Scientist: The target is flagellar protein FliS from Veillonellaceae: MTGQLQRNRSVSKDTERRKAMNTMYDAVMKMEQLLGVYERLIDDLAGYMKENGIDYTNDDSVHPAIMLYSEAGRIYSRLLRTRKMEDLLRMEGEYNLMNGMVNEMKAGAWANLSGEDVSRKVM

The starting nanobody, numbered sequentially rather than by an antibody scheme, is: EVQLVESGGGLVQPGGSLRLSCAASGRTSGTLFMGWYRQAPGKGRELVAGILWTGGTTGYADSVKGRFTISRDNAKNTLYLQMNSLRPEDTAVYYCAFYILLNPNNPNDTKWYWGQGTLVTVSS

In silico complex, binder last:
């Protein structure tokens, strides 16, 4: 092992430590962002249901807004309790899916989920 | 390409039971929602029961609560509807539907897949 290799290993360890600290900081910030976006999503769903006269206390209904509200609340509660950084990428993926489904519901893409006598959704 | 095949329909007397199955084939990764719909003659299609991708959230139409149970078997990639205490007004063609995210990098890249239906007739 030459002196060049020893110096490279020492510099590499310092670089890896700095990268690990930056990665930890980024993960903490992203976890707080996820909690915040889920809170906003849940509030948005509650507001949507209030504006549309949907009784979301009926928690076993097939109404798409009620199902999404229940699911978002379940995921949020799990995030609050566990706060496991090892699950961060999966939980970010779950938010993106949930948010996409909420947007499709609001755009009327879920019209056939309501069972209402409504024409197929037009984007 | 995803294909859904329903089975388990038939003729049954009031008070009887049936179990519907929906076998999914093809690439079903990214499934966000699975549901059972029904359409009686001369009526619109209605959602009867649904389940979200985590399996933790299920929902039912008021007309079937307490009588119908939706479930899935992830190992068999199959969605079920257990129908108990059947009534003549449950007579319909029953369809399963999967709502699938096709590209995980684009959350708007979604598609609905439908089976061809299975007939349930409840009559004396």
């Amino acid at each position: 092992m030459t002196g060049q290799l020893q110096r490279n290993r020492s510099v590499s360890k310092d670089t890896e430590r700095r990268k690990a600290m930056n990665t930890m900081y980024d993960a903490v910030m992203k976890m707080e962002q996820l909690l915040g976006v889920y809170e906003r999503l849940i509030d948005d769903l509650a507001g949507y249901m209030k504006e549309n006269g949907i009784d979301y206390t009926n928690d076993d209904s097939v109404h798409p807004a009620i199902m999404l509200y229940s699911e978002a609340g379940r995921i949020y509660s799990r995030l609050l309790r566990t706060r496991k950084m090892e699950d961060l990428l999966r939980m970010e993926g779950e938010y993106n899916l949930m948010n996409g489904m909420v947007n499709e519901m609001k755009a009327g893409a879920w019209a056939n989920l309501s069972g209402e006598d409504v024409s197929r959704k037009v984007m | 390409e995803v294909q859904l095949v329903e089975s388990g329909g038939g003729l049954v007397q009031p008070g009887g039971s049936l179990r519907l199955s929906c076998a999914a084939s093809g690439r079903t990764s990214g499934t966000l929602f699975m549901g059972w719909y029904r359409q009686a003659p001369g009526k619109g299609r209605e959602l009867v029961a649904g389940i979200l991708w985590t399996g933790g959230t299920t929902g039912y139409a008021d007309s079937v609560k307490g009588r119908f149970t939706i479930s899935r078997d992830n190992a068999k990639n199959t969605l079920y509807l257990q129908m108990n205490s059947l009534r003549p007004e449950d007579t319909a063609v029953y369809y399963c539907a999967f709502y699938i995210l096709l590209n995980p990098n684009n959350p708007n890249d979604t598609k609905w897949y439908w089976g061809q239906g299975t007939l349930v007739t409840v009559s004396s």

Colleague: Every structure and outcome here is a computed prediction, not a laboratory measurement.

Scientist: The first variant makes binder edits L32W and G59K. L32 in CDR1 rests on target L97 and M101, while G59 in CDR2 grazes target D60, S61, V62 and M67. Is this bad news for binding?

Colleague: Yes, predicted binding is far worse, with no reliable pose. Either larger side chain may crowd the interface.

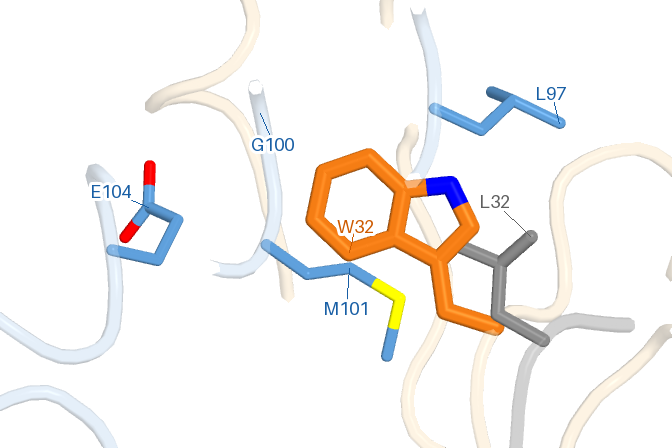
L32W near target L97, G100, M101 and E104, with the old side chain gray, the new one orange and target residues blue. Only one of the repeated predictions is pictured each time, with dashes for its possible hydrogen bonds; the text counts only contacts that most of the models share.

Scientist: In CDR2, G50 skims target V62 and M67, and G56 skims target E71 and R74. Do G50Y and G56T do anything to binding?

Colleague: They weaken it greatly in the prediction, leaving no dependable placement. One or both sites may lack room for these side chains.

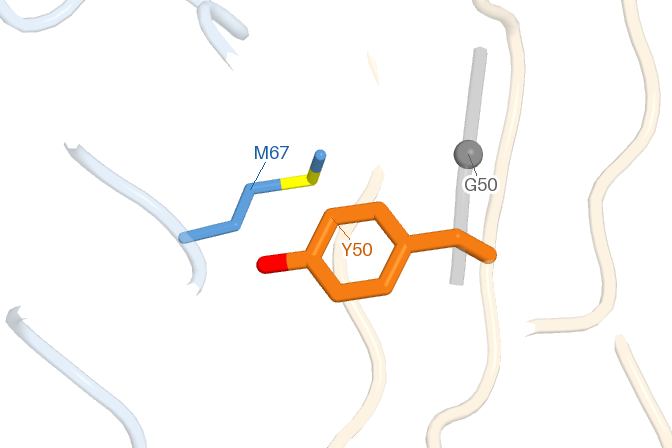
G50Y beside target M67.

Scientist: Next come L52D and Y99F. Binder L52 lies against target M67 and E71, and Y99 in CDR3 brushes target M101, E104 and W110. Does binding improve on the running best, still the starting design?

Colleague: No, modelled binding declines sharply, and the pose is uncertain. A negative charge beside target E71 is a plausible cause, though the edits aren't separated.

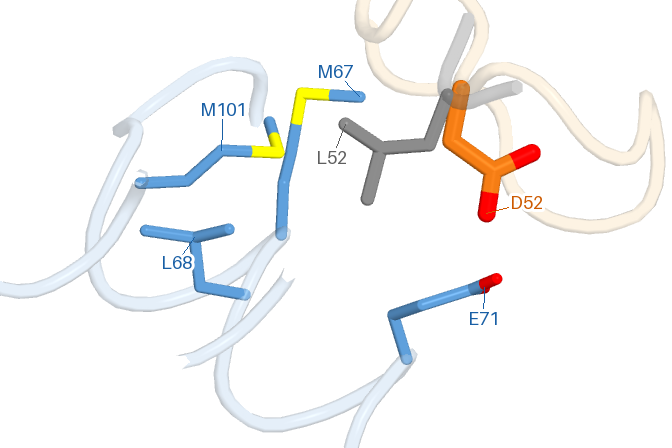
L52D, overlaid on the earlier pose, with target M67, L68, E71 and M101.

Scientist: F33 in CDR1 sits against target M67 and W110, and binder G50 lightly meets target V62 and M67. Is F33I with G50D bad news?

Colleague: Very bad news for predicted binding, and no convincing pose emerges. Losing the aromatic ring or burying a charge could each spoil this hydrophobic patch.

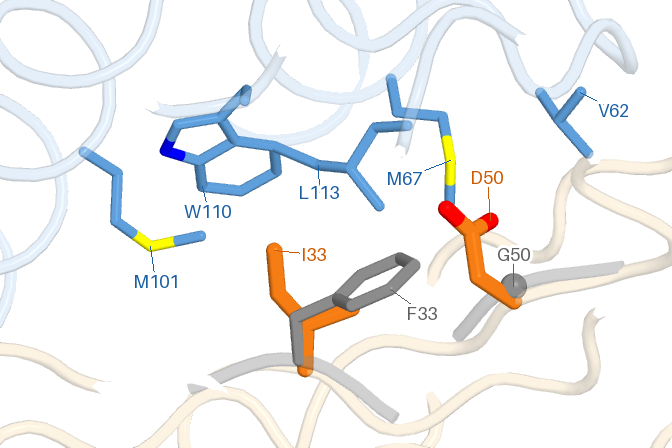
F33I and G50D, overlaid on the earlier pose, with target V62, M67, M101, W110 and L113.

Scientist: Binder L32 touches target L97 and M101, and T54 in CDR2 hydrogen-bonds to target E71. Do L32I and T54R affect binding at all?

Colleague: Yes, it is expected to be much weaker, with no trustworthy pose. Arginine might seem suited to a glutamate, but its length, or isoleucine's different branching, may fit poorly.

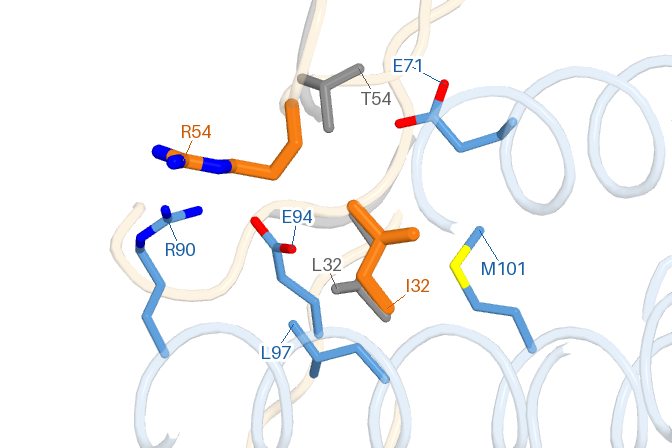
T54R and L32I, overlaid on the earlier pose, with target E71, R90, E94, L97 and M101.

Scientist: In CDR2, I51 only grazes target M67, and G59 lies near the target's D60 to V62 loop. Does I51N with G59D beat the running best?

Colleague: No, computed binding falls steeply and the placement is unresolved. Aspartate could repel target D60, and asparagine could disturb the nanobody's own packing.

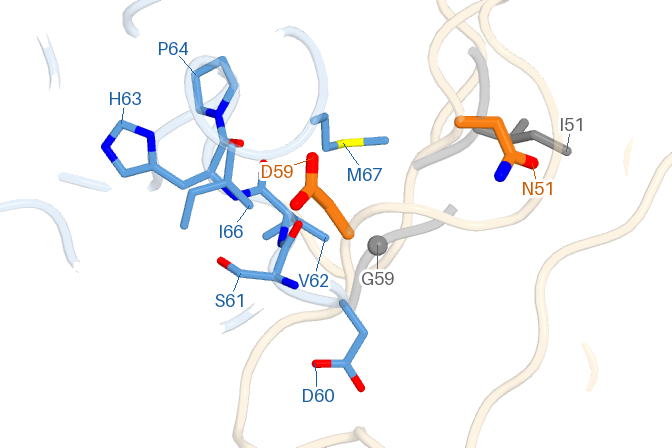
G59D and I51N, overlaid on the earlier pose, with target residues including D60, V62 and M67.

Scientist: T57 in CDR2 contacts target M67 and hydrogen-bonds to target E71 and R74. Binder Y99 brushes target M101, E104 and W110. Are T57L and Y99M bad news?

Colleague: Yes, the prediction is far worse and offers no firm pose. Leucine cannot replace threonine's hydroxyl bonds, which may matter, although Y99M could contribute.

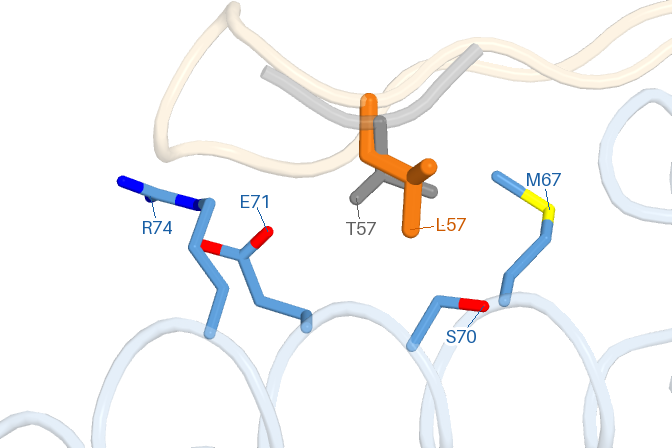
T57L with target M67, S70, E71 and R74.

Scientist: Binder L52 and T57 both lean on target M67 and E71. Does L52H with T57N change binding?

Colleague: It greatly weakens predicted binding, again without a reliable pose. Polarity alone seems insufficient around target E71, and shape probably matters too.

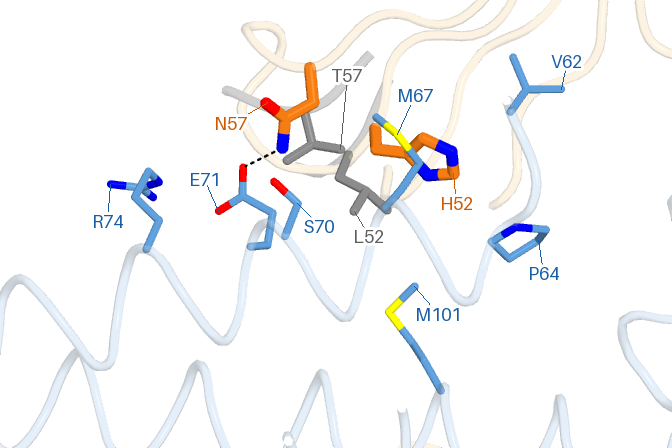
T57N and L52H with target residues including M67, E71, R74 and M101.

Scientist: Now L52M and P107V. Binder L52 contacts target M67 and E71, and P107 in CDR3 hardly reaches target N96. Is binding better than the running best's?

Colleague: Yes, predicted binding improves, and both edits carry forward. Binder M52 keeps leucine's partners and adds target M101 and W110, while V107 settles against target N96. Binder T54 now bonds to target E71 through its backbone instead of its side chain and meets target I75 and E94, while binder W53 leaves target L97 and M101. Flexible, nonpolar methionine may fill the patch better, but either edit could be responsible.

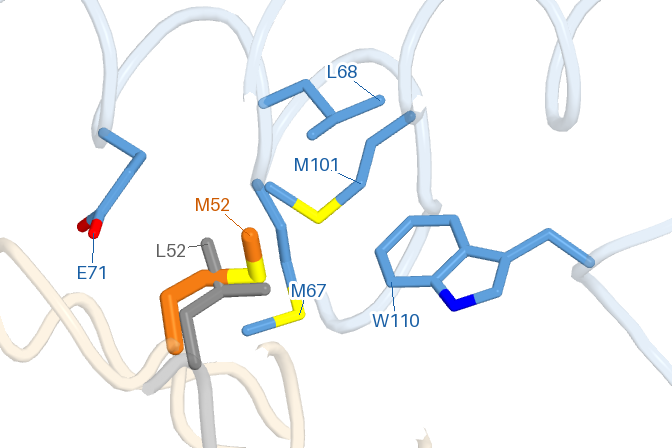
L52M with target M67, L68, E71, M101 and W110.

Scientist: G55 in CDR2 makes a backbone hydrogen bond to target E71, and K111 in CDR3 has no lasting target contact. Is G55A with K111E bad news?

Colleague: No, it's good news in the prediction, and this becomes the running best. Binder A55 keeps that bond and rests against target R74. Framework K65 gains a salt bridge to target D60, while binder G56 loses its backbone bond to target E71. The added methyl may help, though an indirect effect of K111E is possible.

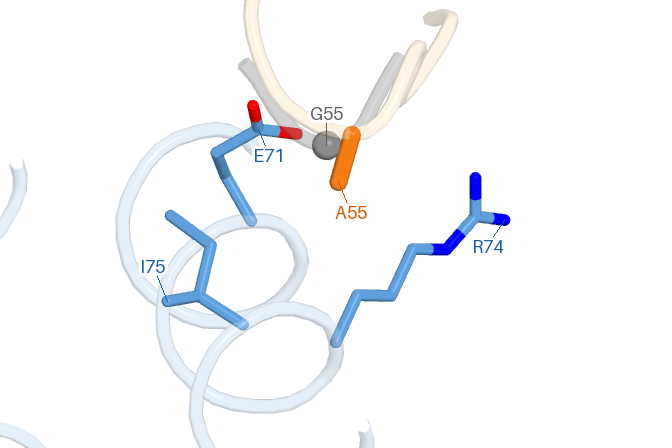
G55A with target E71, R74 and I75.

Scientist: Binder A55 touches target R74, and Y99 now lies against target M101 and W110 and hydrogen-bonds to target E104. Do A55G and Y99V do anything?

Colleague: Yes, they weaken modelled binding, and the pose shifts. Binder G55 makes backbone bonds to target E71 and R74, and binder T54 bonds to target E94. But V99 merely grazes target L97, and binder L32 and M52 lose target M101. The new bonds apparently don't repay the lost packing.

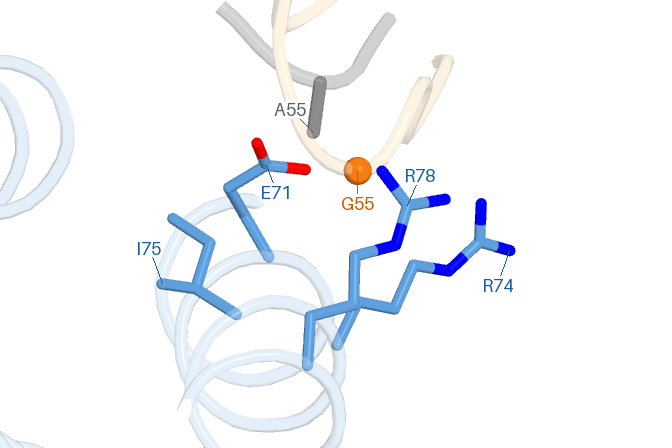
A55G with target E71, R74, I75 and R78.

Scientist: What about G56A with Y99F? Binder G56 skims target E71 and R74, and Y99 has those same contacts. Does binding improve on the running best?

Colleague: No, it is predicted to decline. Binder A56 scarcely meets target E71, and binder T57 loses its bond to that residue's backbone. F99 touches target M101 and E104, but without the hydrogen bond or the W110 contact. That suggests tyrosine's hydroxyl is useful, without isolating it.

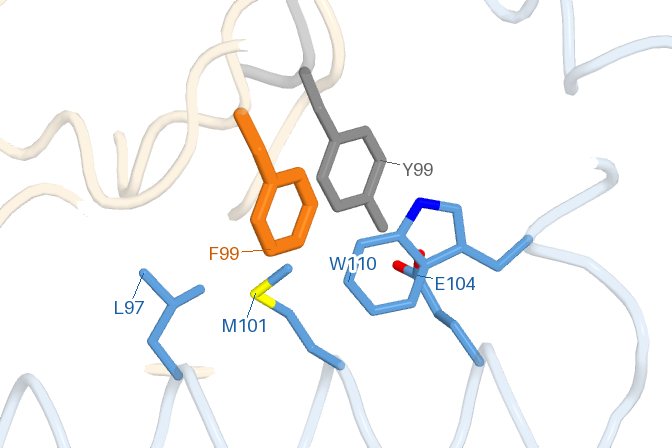
Y99F with target L97, M101, E104 and W110.

Scientist: Binder T57 holds target E71 through side-chain and backbone hydrogen bonds, and N108 in CDR3 brushes target E104. Are T57I and N108D bad news?

Colleague: Yes, computed binding is far worse, with no dependable pose. Isoleucine keeps threonine's branching but lacks its hydroxyl, and aspartate may repel target E104. Either could explain it.

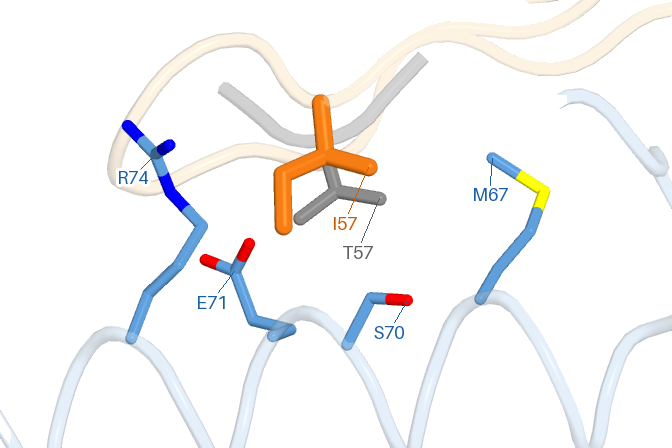
T57I with target M67, S70, E71 and R74.

Scientist: T57H replaces that same partner of target E71, and D109A changes a CDR3 residue with no stable target contact. Does the pair affect binding?

Colleague: Yes, it weakens predicted binding. Binder H57 touches target M67, S70, E71 and R74 and bonds to the backbone of target D59, while the backbones of binder G56 and H57 bond to target E71. These contacts don't readily explain the decline, though threonine's hydroxyl may be missed.

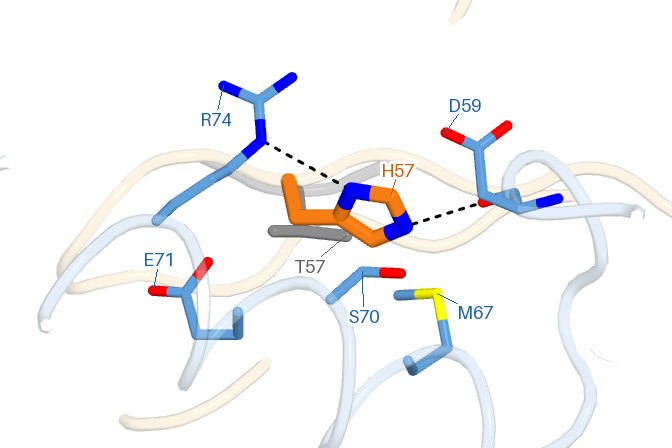
T57H with target D59, M67, S70, E71 and R74.

Scientist: Binder G59 grazes target D60, S61, V62 and M67, and L101 in CDR3 rests on target L97. Does G59A with L101G bind better than the running best?

Colleague: No, expected binding declines. Binder A59 fits against target D60, V62 and M67, but G101 hardly reaches target L97. Lost packing or a looser CDR3 may be responsible, or even alanine may crowd position 59.

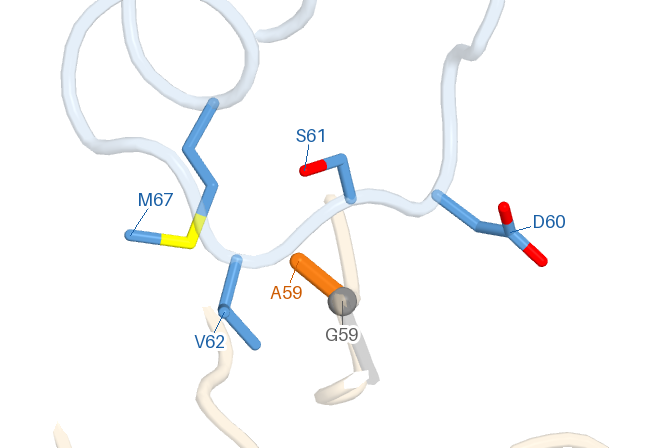
G59A with target D60, S61, V62 and M67.

Scientist: T58 in CDR2 lightly meets target D59, D60 and M67, and binder L101 still rests on target L97. Is T58A with L101N bad news?

Colleague: No, it's good news for predicted binding, and both edits stay. Binder A58 has the same faint contacts, and N101 remains against target L97, so that contact doesn't require leucine. The contacts don't explain the gain.

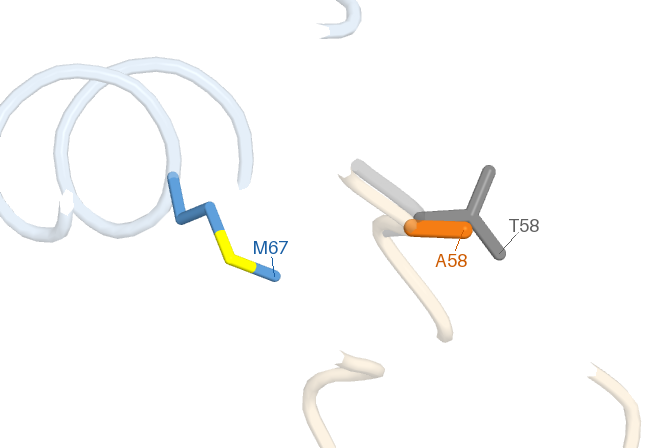
T58A beside target M67.

Scientist: Which design is best overall?

Colleague: That one, carrying L52M, G55A, T58A, L101N, P107V and K111E. It is predicted to bind far better than the start, with moderate confidence in its interface: EVQLVESGGGLVQPGGSLRLSCAASGRTSGTLFMGWYRQAPGKGRELVAGIMWTAGTAGYADSVKGRFTISRDNAKNTLYLQMNSLRPEDTAVYYCAFYINLNPNNVNDTEWYWGQGTLVTVSS

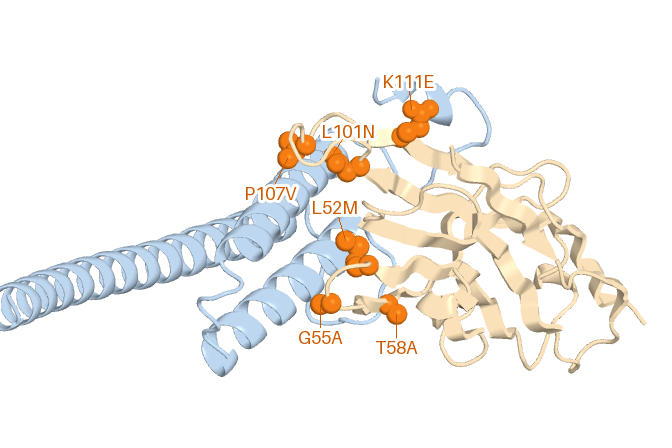
The final complex, with the target pale blue, the binder pale orange and side chains that differ from the start as orange spheres.

Scientist: So what does this target want from a binder?

Colleague: The predictions favor hydrophobic cover over target M67, L97, M101 and W110, supplied by binder L32, aromatic F33 and flexible M52. Around target E71, they favor CDR2 backbone bonds from T54, A55 and T57, with a small hydroxyl-bearing side chain at 57. In CDR3, they favor tyrosine at 99 and side chains at 101 and 107 that reach the target's N96 and L97 patch. The framework contributes too: Y60 pairs its backbone with target D60 and V62, K65 forms a salt bridge with target D60, and Y37, L47 and W114 cover target L113, V62 and V118, respectively.

They disfavor bulky or charged replacements for binder G50 and G59, acidic side chains beside the target's acids, and removing the side chain at binder position 101. Because the edits come in pairs, each single-position preference remains an inference.